Q: How does an antibody grip a mostly helical surface where arginines, a lysine and glutamates lie among tyrosines and prolines? That is the problem at this site on a Dabb family protein from a Clostridiales bacterium.

The target: MVRHIVAWDFREEYSDDEQKMYGDKIKRELENLKNLIEGIVSIEVLTKAMFSSDADILLDCIFEDEEAYKVYQSHPEHQRVATYVVRPRTCNRKCFDYYMD

The starting antibody Fv: VH: EVQLVESGGGLIQPGGSLRLSCAASGLTLSDYAMSWVRQAPGKGLEWVSVIIANGGTYYADSVKGRFTISRDNSKNTLYLQMNSLRAEDTAVYYCARFKLDKDSWGQGTLVTVSS VL: DIQMTQSPSSLSASVGDRVTITCQASQDIIDNLNWYQQKPGKAPKLLIYDASILLTGVPSRFSGSGSGTDFTFTISSLQPEDIATYYCQQSYSVRLTFGQGTRLEIK

A model of the two together, with the target as the first chain:
């Protein structure tokens, strides 16, 4: 299995109300990819960051194997969510990819 | 201050080629999904093509195989190479940036395909 | 491609009237729908994104609602400056298709 973790901040121009609304949309759209893309073992988006967090939003995703992750990266549904939902609302993306045993 | 300025339109015969340019200022093109949208005289808006941030490209079926979207990041300029032009390609062509809270469209450039 | 069907194709109303335009998607797009206004001779302007969220500076008489496949755009009290063609656009696909447009005129 492969674990894919991504952290983002909301773009600074957004108000607290906008950030809450955008976080809810990001969470809903990313988590729904489990229903649209084969090979996702689990997917969770965390948007309720504590004051001690360095980032605003966390994606925690587990794929069946490295091939499933590669399919996900190029999948049209993932490209849509990344391009029209996540990227317009976020900045400072950091990605952490690990093999799991 | 975001500005998008299209150029390269004109009169061309069927079968001809044109390259449209969209010069951007106030934004970095590679950060955004950038689209070409056209509007035939008296008609509605038709999406033509998009280039997304990672460089992936997508086309409307009506132009696939004839048009190529591209960008030059060093010039911060979006292009539409249009080959094998047909009368039905006659339209005003707009470039547009996808952004939620602020709309960015150019003024459009007219392409007329006529013998 | 996701087909976007607007209704009506044209509409005439009086100042102060409530105006309603509908847009139907050929598949579930959740709330991934935008509304544009285009005045004659000008580029389109985004009014509403994510089905219901007004851009800053858009008058509060404009509103949007709906989810799934059925969406509604409303002008609560029509003003003379609202003469335009209105378009819906989906963003549920990388292929950003538009509705065919609704031309709005004042009686």
């Amino acid at each position: 299995m492969v674990r894919h973790i991504v952290a983002w901040d909301f773009r600074e121009e957004y108000s607290d109300d906008e950030q809450k609304m955008y976080g809810d949309k990001i969470k809903r759209e990313l988590e729904n990819l489990k229903n649209l893309i084969e090979g996702i073992v689990s997917i969770e988006v965390l948007t309720k960051a504590m004051f001690s967090s360095d980032a605003d939003i966390l994606l925690d995703c587990i794929f069946e194997d490295e091939e499933a992750y590669k399919v996900y990266q190029s999948h049209p549904e993932h490209q849509r969510v990344a391009t029209y939902v996540v990227r317009p609302r976020t900045c400072n993306r950091k990605c952490f990819d690990y093999y799991m045993d | 201050e975001v500005q998008l300025v299209e150029s390269g339109g004109g009169l061309i015969q069927p079968g001809g080629s044109l390259r449209l340019s969209c010069a951007a200022s106030g934004l970095t093109l590679s950060d955004y999904a950038m689209s070409w949208v056209r509007q035939a005289p008296g008609k509605g808006l038709e999406w033509v093509s998009v280039i997304i941030a990672n460089g992936g490209t997508y086309y409307a079926d009506s132009v696939k195989g004839r048009f190529t979207i591209s960008r030059d990041n060093s010039k911060n300029t979006l292009y539409l190479q249009m080959n094998s032009l047909r009368a039905e390609d006659t339209a005003v062509y707009y470039c547009a940036r996808f952004k939620l809270d602020k709309d960015s469209w150019g003024q459009g450039t007219l392409v007329t395909v006529s013998s | 491609d996701i087909q976007m069907t607007q209704s009506p194709s044209s509409l005439s109303a009086s100042v102060g009237d409530r105006v309603t335009i509908t847009c139907q998607a050929s598949q579930d797009i959740i709330d991934n729908l935008n509304w544009y206004q285009q005045k004659p001779g000008k580029a389109p302007k985004l009014l509403i994104y994510d089905a219901s969220i007004l851009l800053t500076g858009v008058p509060s008489r404009f509103s949007g609602s709906g989810s799934g496949t059925d969406f509604t755009f409303t002008i609560s009290s029509l003003q003379p400056e609202d003469i335009a063609t209105y378009y819906c656009q989906q963003s549920y696909s990388v292929r950003l298709t538009f509705g065919q447009g609704t031309r709005l005129e004042i009686k």

A: It has to cover nonpolar patches while finding partners for both signs of charge. All structures and binding effects here come from a model, with no experiment behind them. Numbering runs sequentially along each chain, and residues without a heavy-chain or light-chain label are the target's. Each mutant is compared with the parent, the best design so far.

Q: Heavy-chain Ala53, in CDR-H2, rests against Arg87. What does A53V do?

A: Computed binding goes down, so the parent stays. Valine still meets Arg87, while heavy-chain Ile52 shifts from Thr83 to Gln79. The branched side chain may nudge the loop.

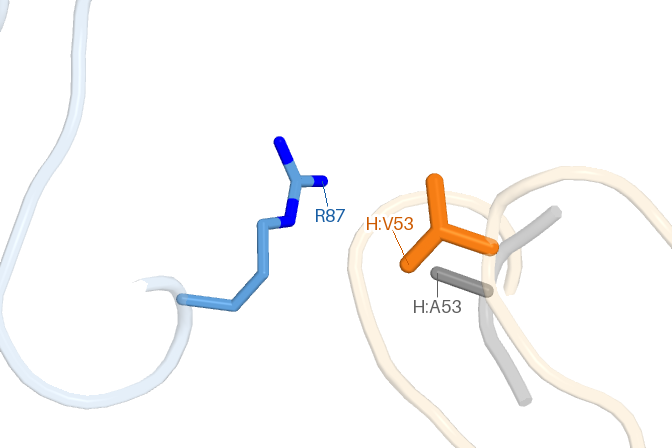
Heavy-chain A53V beside Arg87, with the old side chain in gray, the new in orange and the target in blue. Dashes in these pictures mark polar contacts in a single prediction; a bond that most other predictions lack is treated as absent in the text.

Q: Heavy-chain Asp101, in CDR-H3, lies near the similarly charged Glu13. What about D101E?

A: The swap is predicted to be very damaging, and the mutant has no reliable placement on the target. A longer acid might worsen the repulsion in this parent's loop.

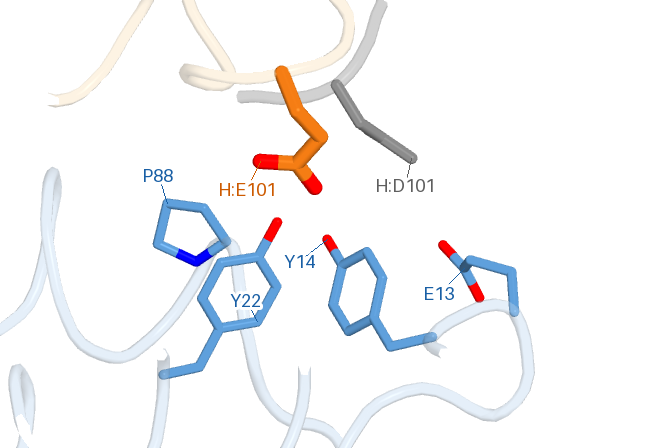
Heavy-chain D101E laid onto the parent's pose, with Glu13, Tyr14, Tyr22 and Pro88.

Q: In the same loop, heavy-chain Phe98 lies against Tyr84 and Pro88. How does F98L fare?

A: By the model, this mutant is far less likely to bind, and its position is uncertain. Leucine is also hydrophobic, which suggests that the ring's shape or reach matters.

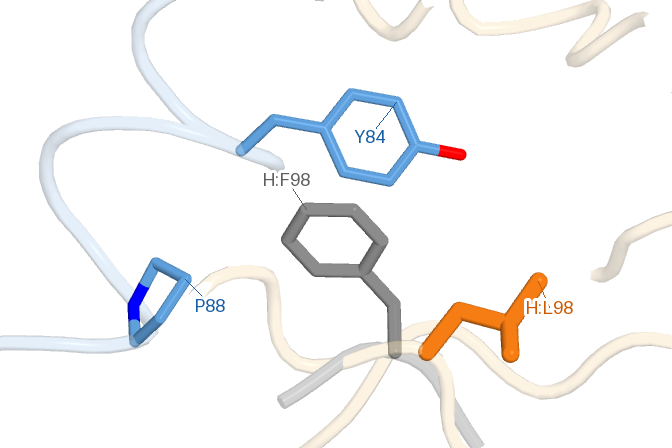
Heavy-chain F98L with Tyr84 and Pro88.

Q: Heavy-chain Asp31 in CDR-H1 makes a backbone hydrogen bond with Arg87. Light-chain Asp31 in CDR-L1 forms salt bridges with Lys25 and Arg28, near Glu29, and light-chain Leu96 in CDR-L3 touches Tyr84. What if heavy-chain D31A joins light-chain D31Q and L96S?

A: Computed binding goes down steeply, and no dependable complex emerges. Lost charge pairing or lost nonpolar contact could be responsible, but this mutant cannot separate the swaps.

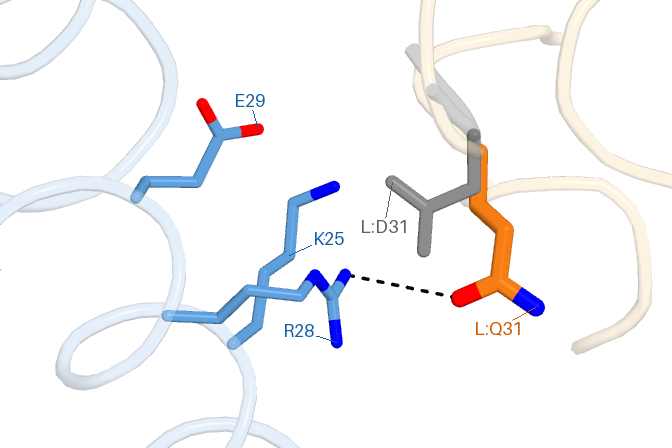
Light-chain D31Q with Lys25, Arg28 and Glu29.

Q: And light-chain D31S alone, replacing that partner of Lys25 and Arg28?

A: It is predicted to be severely damaging, with no settled binding mode. Neutral serine cannot form those salt bridges, which probably outweigh any repulsion from Glu29.

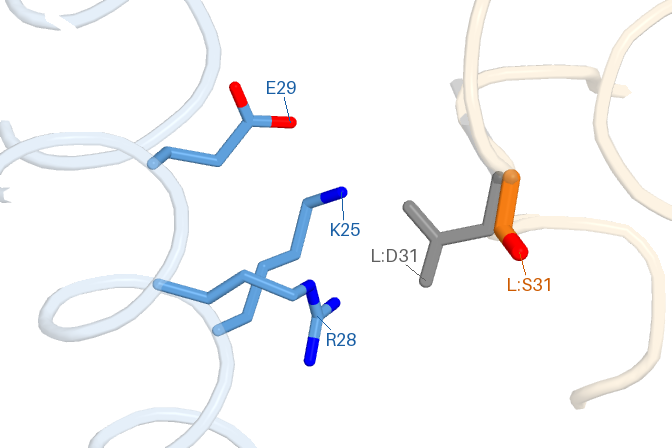
Light-chain D31S laid onto the parent's pose, near Lys25, Arg28 and Glu29.

Q: Light-chain Ser91, in CDR-L3, contacts Tyr84. What comes of S91N?

A: The swap is predicted to be advantageous, and this mutant becomes the parent. Asparagine keeps the Tyr84 contact, light-chain Val94 stops packing against that ring, and heavy-chain Ile52 gains Gln79. The larger amide may fit better beside the tyrosine, though the contacts leave the cause unclear.

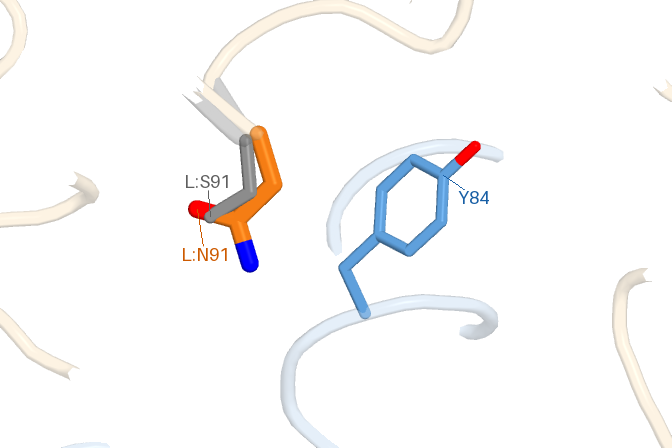
Light-chain S91N beside Tyr84.

Q: Nearby, light-chain Val94 now touches Gln79 and Arg80 and has a backbone hydrogen bond with Tyr84. What does V94I change?

A: Computed binding holds about level, and the parent stays. Isoleucine keeps the hydrogen bond and leans on Thr83 and Tyr84 instead, apparently an even trade.

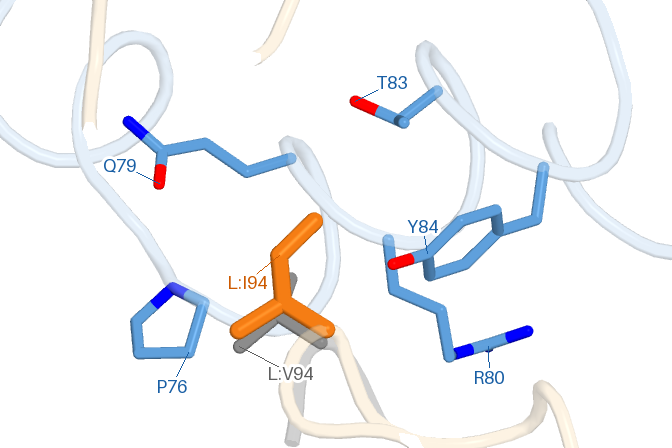
Light-chain V94I among Gln79, Arg80, Thr83 and Tyr84.

Q: Heavy-chain Ile52, in CDR-H2, covers Gln79 and Thr83. How about I52Q?

A: The model makes this mutant much less likely to bind and cannot place it with confidence. A flexible, polar side chain is probably a poor substitute for compact hydrophobic bulk against this helix.

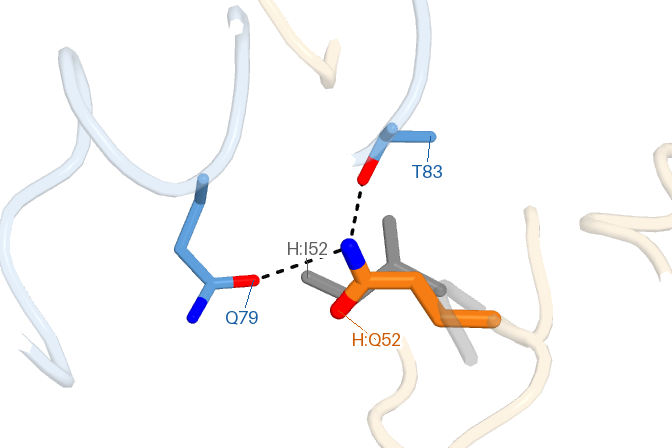
Heavy-chain I52Q with Gln79 and Thr83.

Q: What happens with heavy-chain F98Q, replacing the ring that meets Tyr84 and Pro88?

A: It is predicted to be damaging. Glutamine finds no lasting contact, although heavy-chain Lys99 now reaches Arg11 and Pro88. Both leucine and glutamine fall short, so the aromatic ring seems to matter more than hydrophobicity alone.

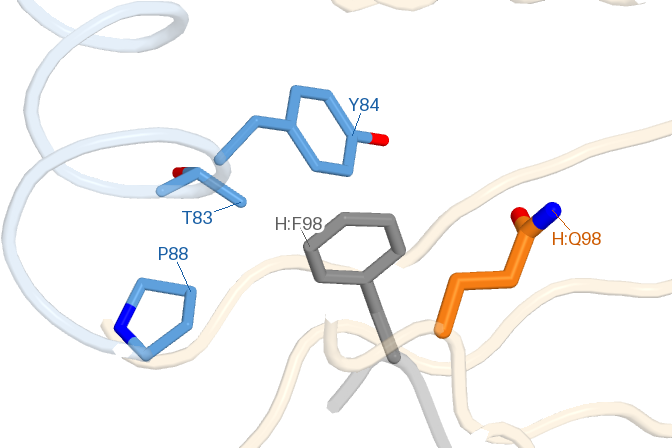
Heavy-chain F98Q near Thr83, Tyr84 and Pro88.

Q: Light-chain Tyr92, in CDR-L3, lies along Arg80 and shares a backbone hydrogen bond with it. What about Y92N?

A: The swap is predicted to be tolerated, with too little change to replace the parent. The hydrogen bond survives while the packing disappears, suggesting that this ring adds little.

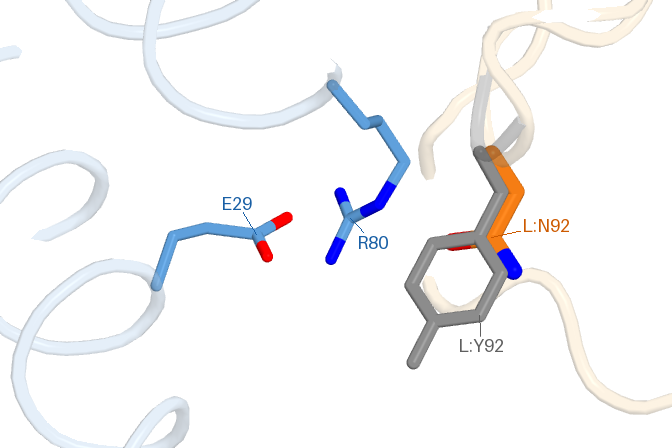
Light-chain Y92N with Glu29 and Arg80.

Q: Suppose heavy-chain I52S puts serine at the contact with Gln79 and Thr83?

A: Computed binding goes down sharply, leaving no trustworthy arrangement to inspect. Short and long polar replacements both fare badly, which points to a need for nonpolar packing here.

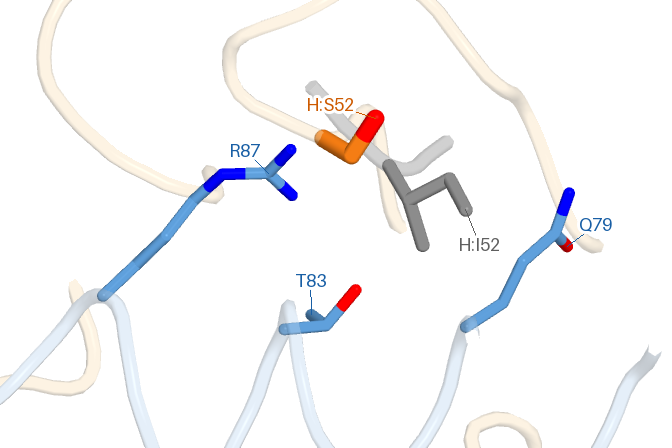
Heavy-chain I52S near Gln79, Thr83 and Arg87.

Q: Heavy-chain Val50 in CDR-H2 only grazes Tyr84, light-chain Ser93 brushes Arg80 and Tyr84, and light-chain Tyr92 still holds Arg80. How does heavy-chain V50F do with light-chain Y92A and S93Q?

A: The combination is predicted to be highly damaging, and its docking is unresolved. The larger side chains might crowd Tyr84, but no single swap can be blamed.

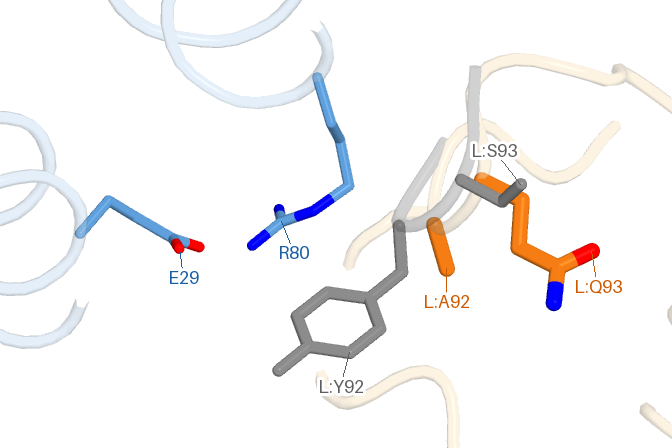
Light-chain Y92A and S93Q with Glu29 and Arg80.

Q: What about combining heavy-chain A53V at the Arg87 contact, light-chain Y92N at Arg80, and light-chain V94I at Gln79, Arg80 and Tyr84?

A: Computed binding goes up, and all three enter the parent. Heavy-chain Val53 keeps Arg87, and light-chain Asn92 keeps only the backbone hydrogen bond with Arg80. Light-chain Ile94 spans Arg80, Thr83 and Tyr84, retaining its hydrogen bond.

Singly, the light-chain swaps are neutral, and the heavy-chain swap is unfavorable in the starting design. Perhaps removing the tyrosine lets isoleucine settle against Arg80, but the credit belongs to the set.

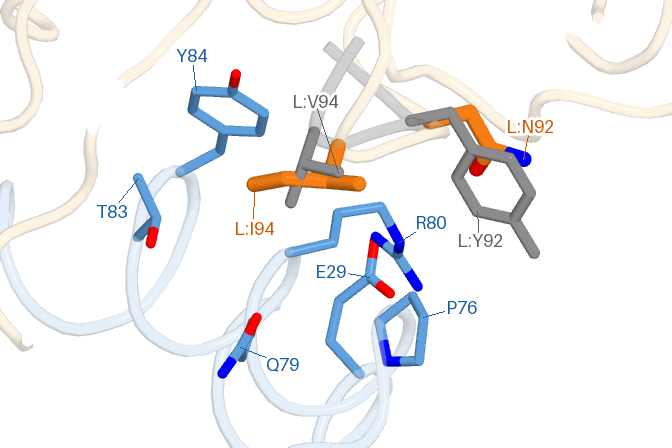
Light-chain V94I and Y92N around Arg80, Thr83 and Tyr84.

Q: Heavy-chain Lys99, in CDR-H3, starts out paired with Glu13 but hardly reaches it in this parent. What does reversing the charge with K99D do?

A: This mutant is more likely to bind, by the model, and becomes the parent. Aspartate forms a salt bridge with Arg11 and touches Pro88. Heavy-chain Lys102 gains a salt bridge with Glu13 and a hydrogen bond with Tyr14, though it also nears the positive Arg11, and heavy-chain Ile52 loses Thr83. The new charge pairs plausibly outweigh those costs.

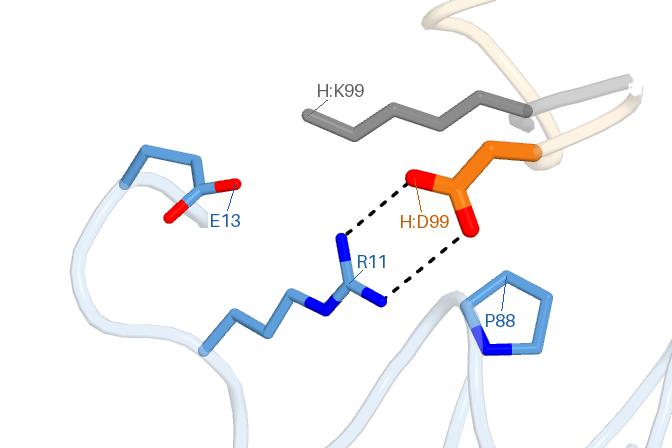
Heavy-chain K99D with Arg11, Glu13 and Pro88.

Q: Light-chain Ile53, in CDR-L2, sits against Met21. How does I53R fare?

A: Computed binding is essentially unchanged, so isoleucine stays. Arginine also contacts Met21, presumably through the nonpolar stem of its side chain.

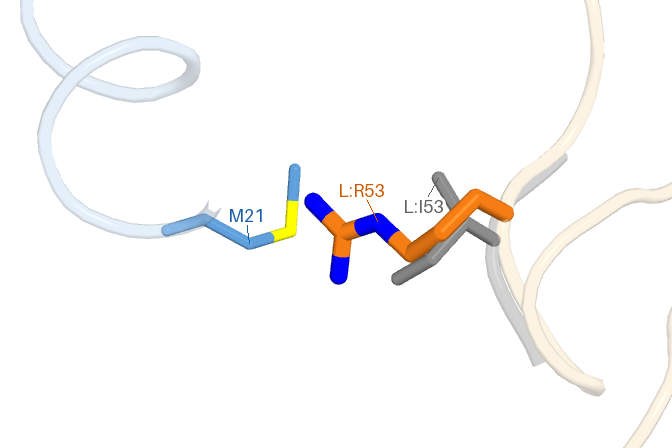
Light-chain I53R beside Met21.

Q: What if light-chain D31I puts a hydrophobic residue where aspartate pairs with Lys25 and Arg28?

A: That is predicted to be very damaging, and no convincing complex forms in the model. As with serine, the missing negative charge is the likely cause.

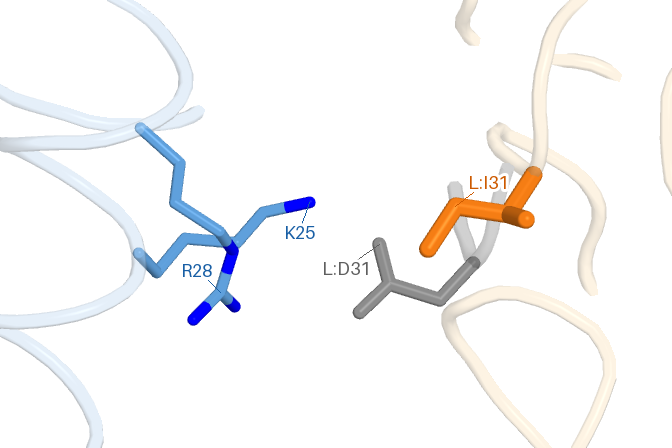
Light-chain D31I with Lys25 and Arg28.

Q: Heavy-chain Asp101 now hydrogen-bonds to Tyr14. What does D101E do in this parent?

A: Here it is predicted to be tolerated, and the parent stays. Glutamate lies near the negative Glu18, heavy-chain Leu100 loses Tyr22, and heavy-chain Lys102 loses Glu13 and Tyr14. These losses do not explain the level result. The swaps adopted since the starting design may cushion a change that is severe without them.

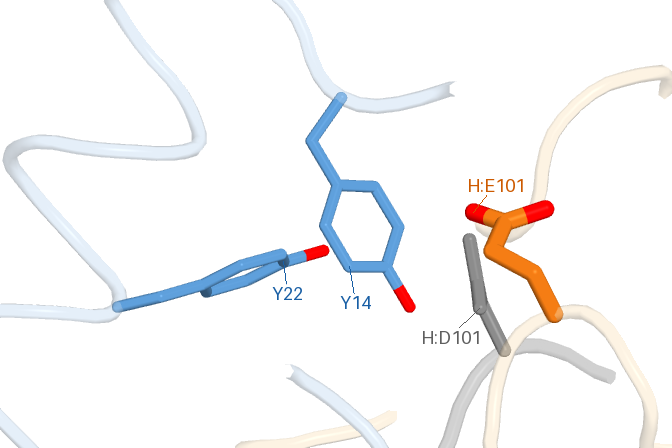
Heavy-chain D101E with Tyr14 and Tyr22.

Q: Which design comes out best overall?

A: The one carrying heavy-chain A53V and K99D with light-chain S91N, Y92N and V94I. By the model it is far more likely to bind than the start, and its interface is confidently predicted.

Its sequence: VH: EVQLVESGGGLIQPGGSLRLSCAASGLTLSDYAMSWVRQAPGKGLEWVSVIIVNGGTYYADSVKGRFTISRDNSKNTLYLQMNSLRAEDTAVYYCARFDLDKDSWGQGTLVTVSS VL: DIQMTQSPSSLSASVGDRVTITCQASQDIIDNLNWYQQKPGKAPKLLIYDASILLTGVPSRFSGSGSGTDFTFTISSLQPEDIATYYCQQNNSIRLTFGQGTRLEIK

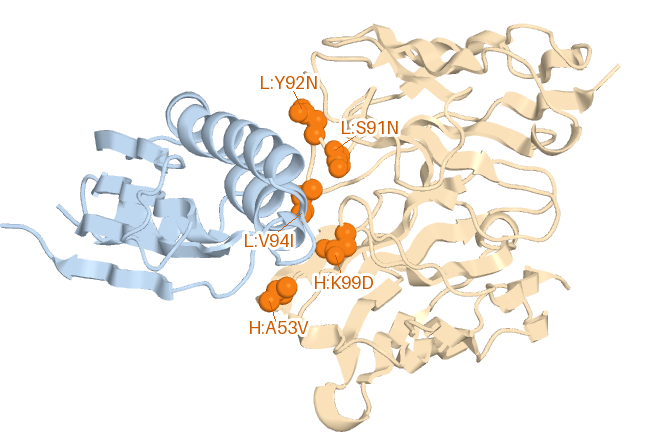
The final complex, with the target pale blue, the binder pale orange and side chains that differ from the start as orange spheres.

Q: What does this target want from a binder?

A: The predictions favor acids facing its basic residues: light-chain Asp31 at Lys25 and Arg28, and heavy-chain Asp99 at Arg11, with heavy-chain Lys102 answering Glu13. Light-chain Asp50 also pairs with Lys25 and Arg89, and heavy-chain Leu100 covers Tyr22, Pro88 and Arg89, though no swap tests either.

Along the stretch from Gln79 to Pro88, they favor a branched hydrophobic residue at heavy-chain position 52, asparagine at light-chain position 91, and heavy-chain Val53 with light-chain Asn92 and Ile94 as a set. They also favor keeping the ring of heavy-chain Phe98, although it is not among the final design's main contacts. Light-chain positions 53 and 92 allow some latitude.

They argue against removing the charge at light-chain position 31, making heavy-chain position 52 polar, or assuming that a swap behaves alike in every parent.